Shaping a nanobody against a Caulobacter DUF7673 protein

The target is a DUF7673 domain-containing protein from Caulobacter, possibly just one domain of it. The binder is a 112-residue nanobody.

Target sequence: MCVIARDLNESDSAMPMDEETQIALSRLVALAMDDTGASKAAADFLLAWWNAGDLGGFDLTQLWLLDDLAAGDMIQVFAFVARNNVYPDVVMDRAEIEALVRRWRPDQALAD

Starting nanobody: EVQLVESGGGLVQAGGSLRLSCVASGITIEDSAMAWYRQPPGNERDWVATIFDDYPFYADSVKGRFTVSRDNAKNTLYLQMNSLEPEDTATYYCWDRYNKIWGQGTLVTVSS

Computed backbone of the complex, before any changes:
């Protein structure tokens, strides 16, 4: 298989996310707080990044629910995740993550 | 030094209105996703509203009653709260997502 990607053994330190990616993440978080199919897709993506084992993975066909801007934002953040072995609590506040869990996975929030 | 300072909280009867302010210093809020969170007594801090690129987003429980806005000339984020209910009782926090900074909070108490 020919993989055009970073060296998988490379580990970057937890460093500030660049401005364009911070903007993309900010739009995704805002979208995930809304109540549409696109909102569910954004939330599923972010929660899979946080804890796919307990909160579920991300179905790639959910990208079909996103307009071009939201899909581009998700691709931008996905590239960050591919390059940096960090969980979202490095670039999001814990309260933001917990709000998404309460909104989209209420049974998991209560199981804490 | 970067600082967010909320004000405008207080005691109000159900059905009343309050306007919260969050004044930023040391940063410019125009370029950030700015949000309001609230922490009811004995509960976790939860999302209320976000404004990004002048697009506002609201939690379902506050839609139609609350309005988030900002005044870039005053570097101030606002939350106009109308038709207040006892369940709106909480400490309200301003959040600057880009700079990862919280305000100190302002208490809103809605009496029945």
């Amino acid at each position: 298989m020919c993989v055009i990607a970073r060296d998988l053994n490379e580990s970057d330190s937890a460093m500030p996310m660049d401005e364009e990616t911070q903007i993309a993440l900010s739009r995704l978080v805002a979208l995930a707080m809304d109540d549409t199919g696109a909102s569910k897709a954004a939330a599923d993506f972010l929660l899979a990044w946080w804890n796919a084992g307990d909160l579920g993975g991300f179905d790639l066909t959910q990208l079909w629910l996103l307009d071009d801007l939201a899909a581009g934002d998700m691709i931008q953040v996905f590239a960050f995740v591919a390059r940096n072995n960090v969980y979202p609590d490095v670039v999001m506040d814990r309260a933001e993550i917990e709000a998404l869990v309460r909104r989209w996975r209420p049974d998991q929030a209560l199981a804490d | 030094e970067v600082q967010l300072v909320e004000s405008g909280g207080g005691l109000v009867q159900a059905g009343g209105s309050l306007r919260l302010s969050c004044v930023a210093s040391g940063i410019t809020i125009e370029d950030s996703a700015m949000a309001w969170y609230r922490q009811p007594p004995g509960n976790e801090r939860d999302w209320v509203a976000t404004i990004f690129d002048d697009y506002p987003f609201y939690a379902d429980s506050v839609k139609g009653r609350f309005t988030v806005s900002r005044d870039n000339a005053k570097n101030t984020l606002y939350l106009q709260m109308n038709s207040l209910e006892p369940e709106d009782t909480a400490t309200y926090y301003c959040w600057d997502r880009y700079n990862k900074i919280w305000g100190q909070g302002t208490l809103v108490t809605v009496s029945s």

The site is mostly helical, spanning target residues from Q22 to D35 and from D89 to R103, with hydrophobic side chains set among charged ones. Numbering runs sequentially along each chain, without an antibody scheme. All structures and binding outcomes here are computer predictions, not measurements. Each variant is made from the incumbent, the best design so far, and compared with it.

Does R97V disrupt predicted association with the target? The binder's R97, in CDR3, packs against target L25, S26 and E96, hydrogen-bonds to the V91 backbone and forms a salt bridge with E96.

Result: Yes, predicted association is weaker, and the starting design stays. No reliable pose emerges. Valine is short and nonpolar, so it probably cannot replace arginine's reach, hydrogen bond or charge.

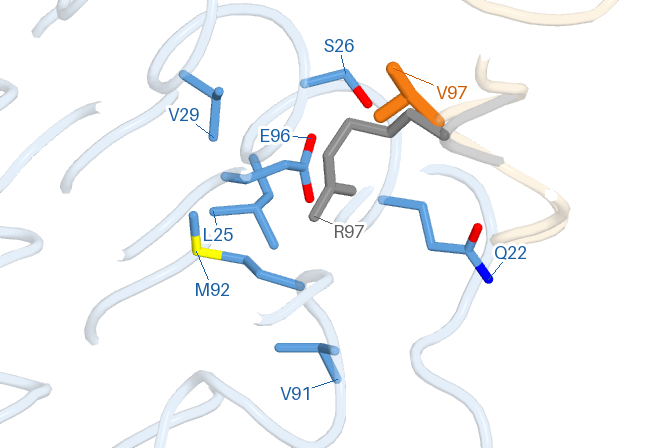
R97V laid onto the earlier pose near target L25, S26, V91 and E96, with the old side chain gray, the new one orange and target residues blue. Each close-up shows one of several predicted models, with close polar atoms joined by dashes; the text goes by what most predictions agree on, which may be fewer bonds.

Which is predicted to bind more strongly, F57Y or the incumbent? The binder's F57, in CDR2, rests against target A30.

Result: The variant is predicted to be stronger and becomes the incumbent. Y57 keeps the A30 contact, and binder F52 now packs against target S26. Tyrosine preserves the ring while adding a hydroxyl, which may suit this polar edge of the site.

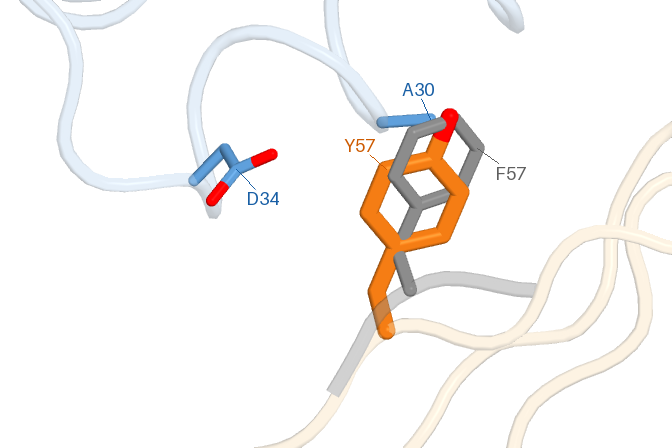
F57Y beside target A30 and D34.

How do R97Q and K100R together compare with the incumbent? Binder R97 pairs with target E96, while K100, also in CDR3, lies against target V91 and hydrogen-bonds to the V90 backbone.

Result: The pair is predicted to underperform and is dropped. Its pose is uncertain. Glutamine cannot form the salt bridge, a plausible cause, but this variant alone cannot separate the mutations.

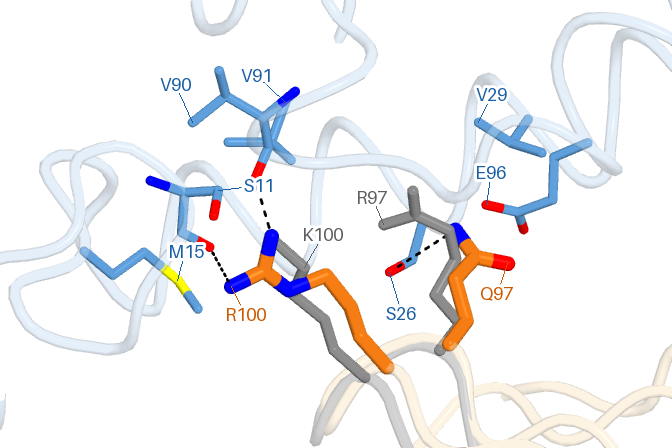
R97Q and K100R near target S26, V90, V91 and E96.

Does Y98H disrupt modelled association? The binder's Y98, in CDR3, packs against target Q22.

Result: Yes, predicted association is much weaker, and Y98 stays. The variant has no dependable pose. Histidine offers a smaller, more polar ring, but the modest original contact does not explain so large a loss.

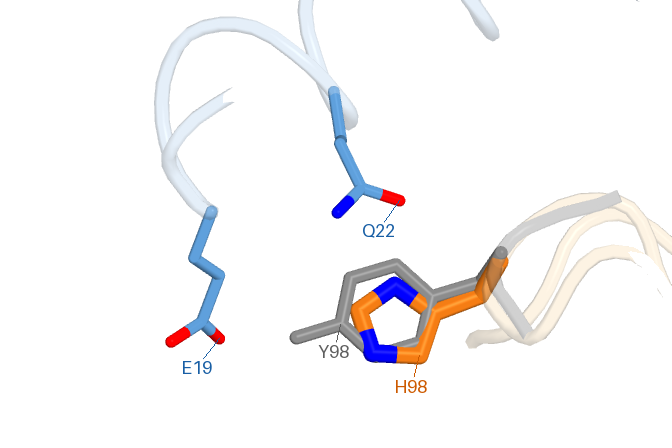
Y98H laid onto the earlier pose near target E19 and Q22.

Which is expected to bind more strongly, K100R alone or the incumbent? Binder K100 touches target V91 and the V90 backbone.

Result: The variant is predicted to be stronger and takes over. R100 keeps the hydrogen bond to V90, and its broad guanidinium group may suit backbone carbonyls better than lysine's tip does. This also points to R97Q as the liability in the earlier pair.

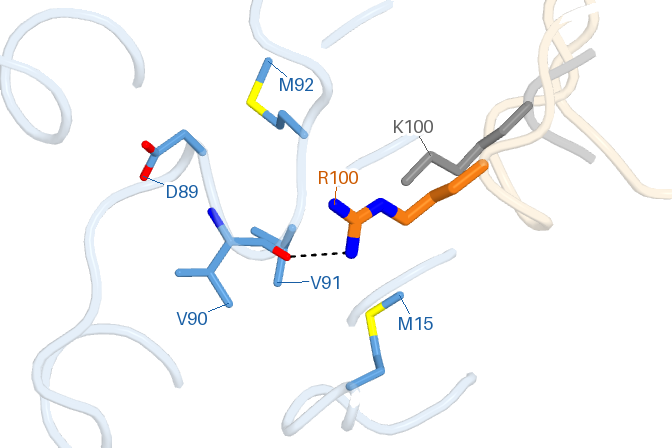
K100R beside target D89, V90, V91 and M92.

How do D53E and Y98T together affect the binder? Its D53, in CDR2, has no steady target contact, and Y98 now only grazes target Q22.

Result: The pair is predicted to outperform the incumbent by a wide margin, and both are kept. E53 packs against target R27 and forms a salt bridge with it, while T98 lightly brushes Q22 and S26. Glutamate's extra carbon plausibly brings the charge within reach, though neither mutation is tested alone.

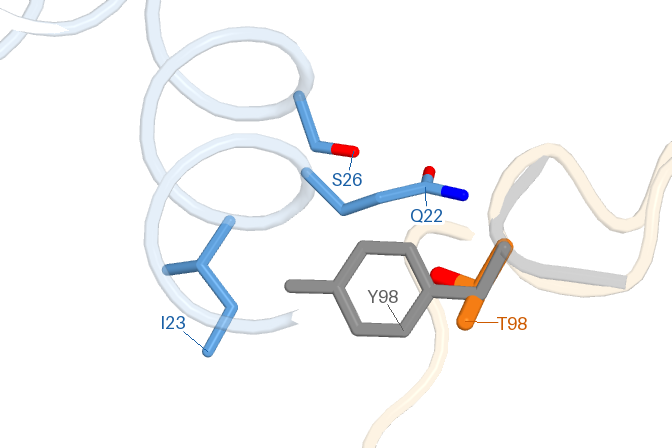
Y98T near target Q22, I23 and S26.

Do R97Q and R100W together disrupt computed association? Binder R97 still pairs with target E96, and R100 packs on target V91 and hydrogen-bonds to the V90 and M92 backbones.

Result: Yes, association is predicted to suffer greatly, and both are discarded. No trustworthy pose is found. Losing both positive charges beside an acidic stretch is a likely reason, though tryptophan's own share is unknown.

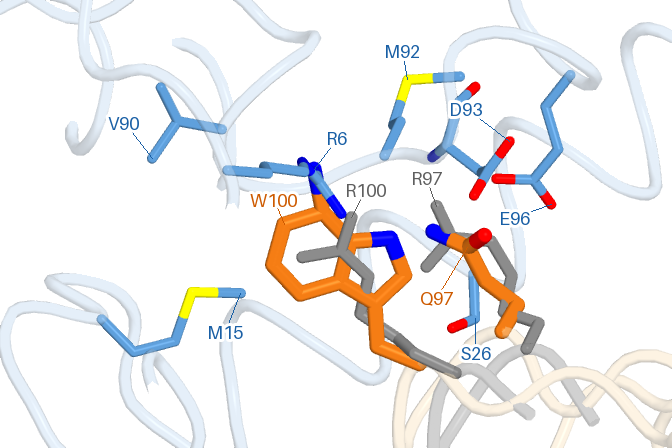
R97Q and R100W near target S26, V90, M92, D93 and E96.

Which has the stronger predicted binding, the incumbent or a variant with Y55H and P56T? Neither of these binder CDR2 residues touches the target steadily.

Result: The variant is predicted to be stronger and becomes the incumbent. H55 and T56 make no steady contact either, so contacts do not explain the gain. Replacing proline might let the loop settle differently, but the two effects cannot be told apart.

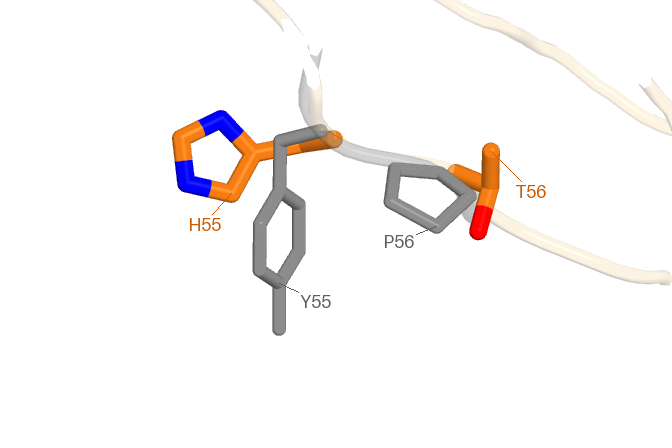
Y55H and P56T, with no target residue close enough to draw.

How does R97T compare with the incumbent? Binder R97 now hydrogen-bonds to target S26, alongside its packing on L25 and S26 and its links to V91 and E96.

Result: It is predicted to underperform badly, and R97 stays. The pose is unresolved. Threonine can hydrogen-bond, but is probably too short to connect the two stretches of the site, and it has no charge.

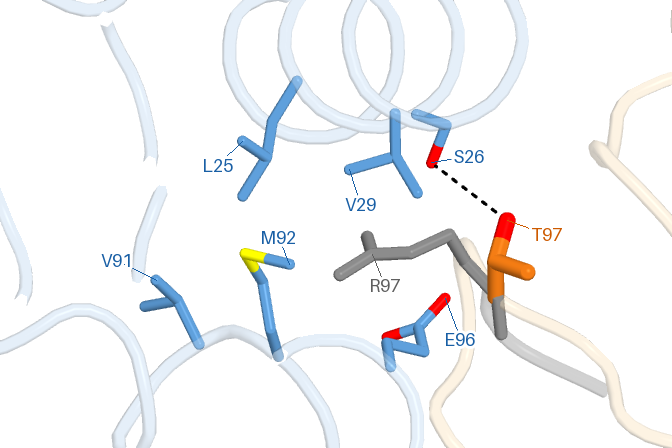
R97T near target L25, S26, V91 and E96.

Does E53R disrupt modelled association? Binder E53 lies against target R27 in a salt bridge.

Result: Yes, predicted association falls sharply, and E53 stays. R53 puts a positive charge near R27, and a new contact between binder R100 and target M15 does not compensate. Attraction probably becomes repulsion, supporting the value of an acid here.

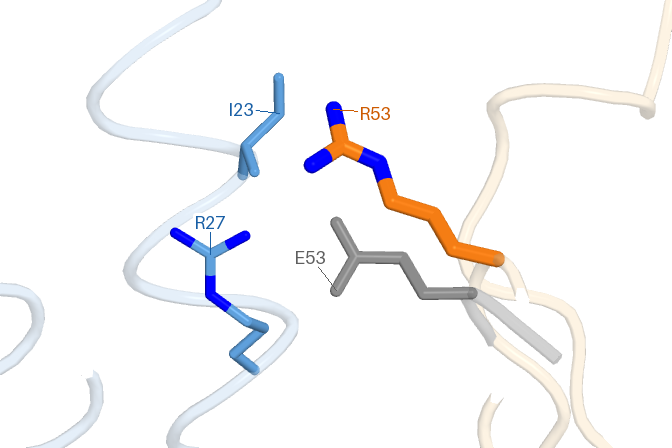
E53R near target I23 and R27.

Which is predicted to bind more strongly, R97K or the incumbent? Binder R97 links target L25 and S26 with V91 and E96.

Result: The incumbent is predicted to be far stronger and remains. The variant yields no convincing pose. Lysine keeps the charge, so this position seems also to need arginine's length and its ability to donate hydrogen bonds in several directions.

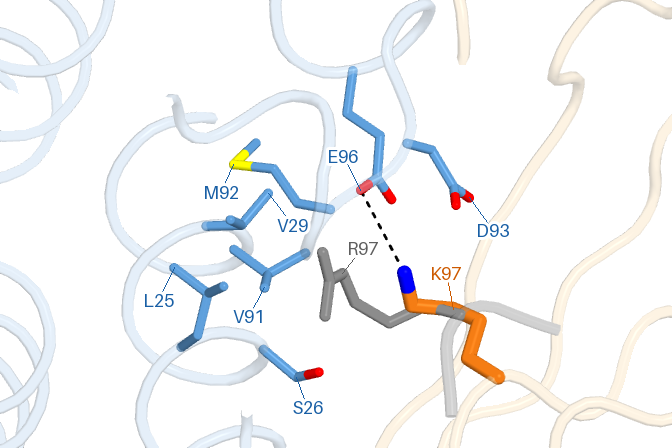
R97K near target L25, S26, V91 and E96.

How do T50G and Y57D together affect the binder? In its CDR2, T50 just grazes target A30, and Y57 packs against A30 and D34.

Result: The pair is predicted to do far worse and is dropped. Its placement is uncertain. Aspartate removes the ring and could repel D34, while glycine may loosen the strand, and either could be responsible.

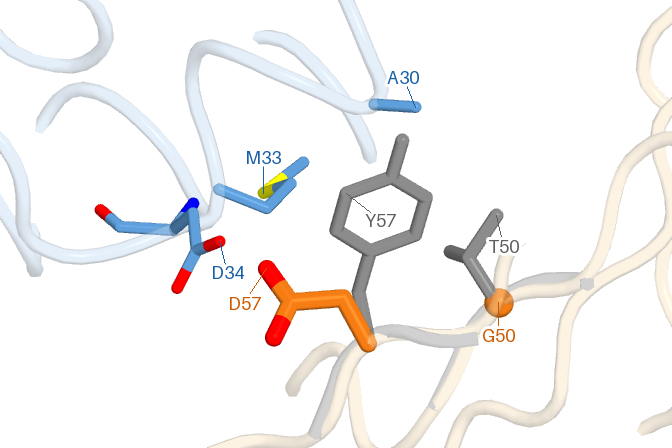
Y57D and T50G laid onto the earlier pose near target A30, M33 and D34.

Does F52Y disrupt computed association? Binder F52, in CDR2, packs against target S26 and R27.

Result: Yes, predicted association is much weaker, and F52 stays. Y52 touches the same residues, and binder R97 gains contact with target V29, but the salt bridge from binder D60 to target R103 disappears. The hydroxyl may shift the binder's seating, though the local contacts show no clear fault.

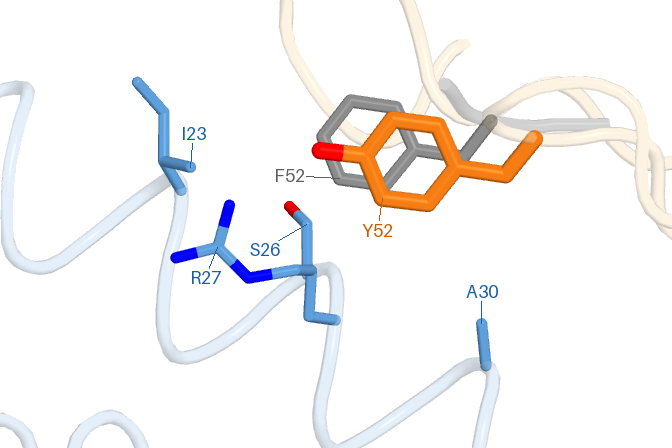
F52Y near target I23, S26, R27 and A30.

Which is expected to bind more strongly, the incumbent or a variant with A33V and R100K? Binder A33, in CDR1, skims target S26, while R100 packs on V91 and bonds to the V90 backbone.

Result: The incumbent is predicted to be much stronger and is retained. V33 packs on S26 and K100 bonds to the V91 backbone instead, while binder F52 loses S26 and E53 loses R27. Valine may crowd CDR2 away from the helix, but the return to lysine could contribute too.

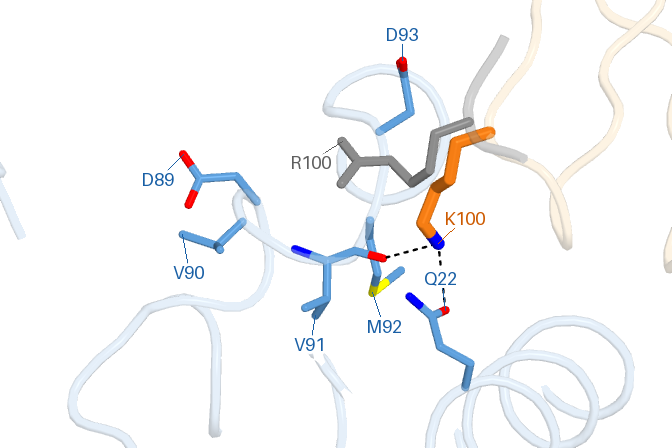
R100K near target V90, V91, M92 and D93.

How does Y57N compare with the incumbent? Binder Y57 covers target A30 and D34.

Result: It is predicted to underperform heavily, and Y57 stays. N57 hydrogen-bonds to the target's M33 backbone and touches D34, but loses A30, and the bridge from binder D60 to target R103 breaks. A new hydrogen bond apparently cannot replace an aromatic ring's packing.

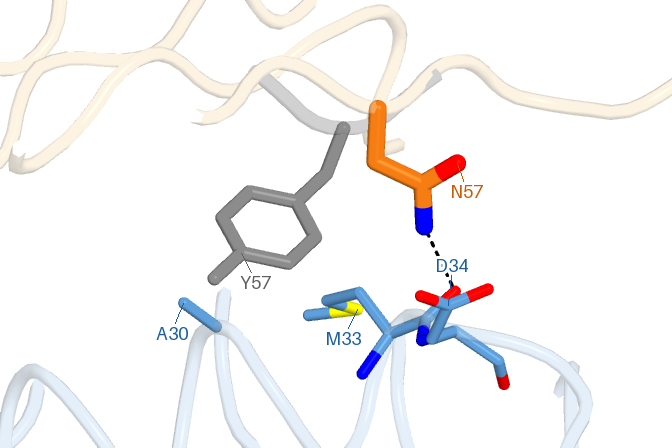
Y57N near target A30, M33 and D34.

Does W95Q disrupt modelled association? Binder W95, at the base of CDR3, packs against target D93 and E96 and hydrogen-bonds to E96.

Result: Yes, predicted association drops greatly, and W95 stays. Q95 hydrogen-bonds to both acids but no longer packs on D93. New contacts from binder R97, T98 and R100 to target V29, S26 and M92, respectively, do not rescue it. Tryptophan's broad, rigid surface probably matters more than extra polar bonds.

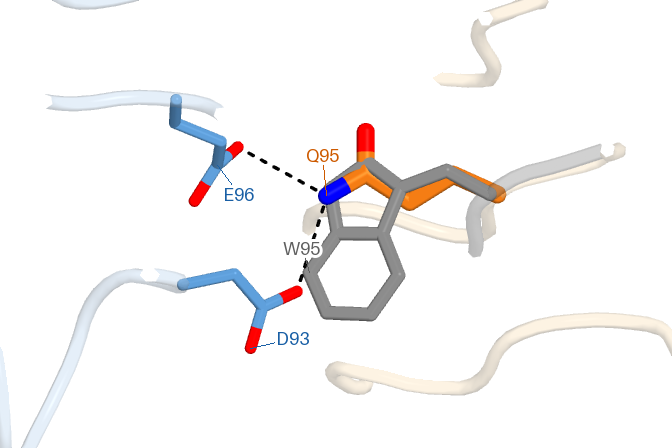
W95Q beside target D93 and E96.

The best design overall carries D53E, Y55H, P56T, F57Y, Y98T and K100R. It is predicted to bind far better than the start, with a confidently modelled interface.

Final nanobody: EVQLVESGGGLVQAGGSLRLSCVASGITIEDSAMAWYRQPPGNERDWVATIFEDHTYYADSVKGRFTVSRDNAKNTLYLQMNSLEPEDTATYYCWDRTNRIWGQGTLVTVSS

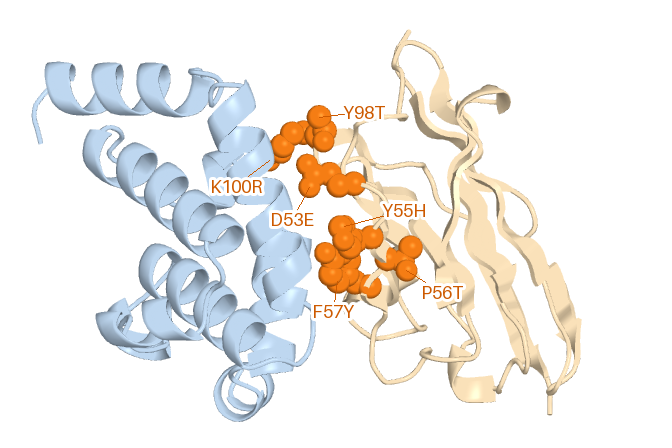
The final complex, with the target pale blue, the binder pale orange and side chains that differ from the start as orange spheres.

What does this target want from a binder? The predictions favor arginine at binder position 97, linking target S26, V91 and E96, with tryptophan at 95 against D93 and E96 and arginine at 100 along the V90 backbone. In CDR2 they favor phenylalanine at 52, glutamate at 53 facing target R27, and tyrosine at 57 over A30 and D34. H55, T56 and T98 belong to the best design, though their individual value is unresolved.

The binder's framework also contributes in the model, although these contacts are untested by mutation: Y37 and W102 pack around target A95, W47 meets M33, and E44, D46, D60 and K63 form salt bridges with target R102, R103 or D35. The predictions argue against replacing R97, even with lysine, and against a positive charge at 53, tyrosine at 52, histidine at 98, or small polar side chains in place of the rings at 57 and 95.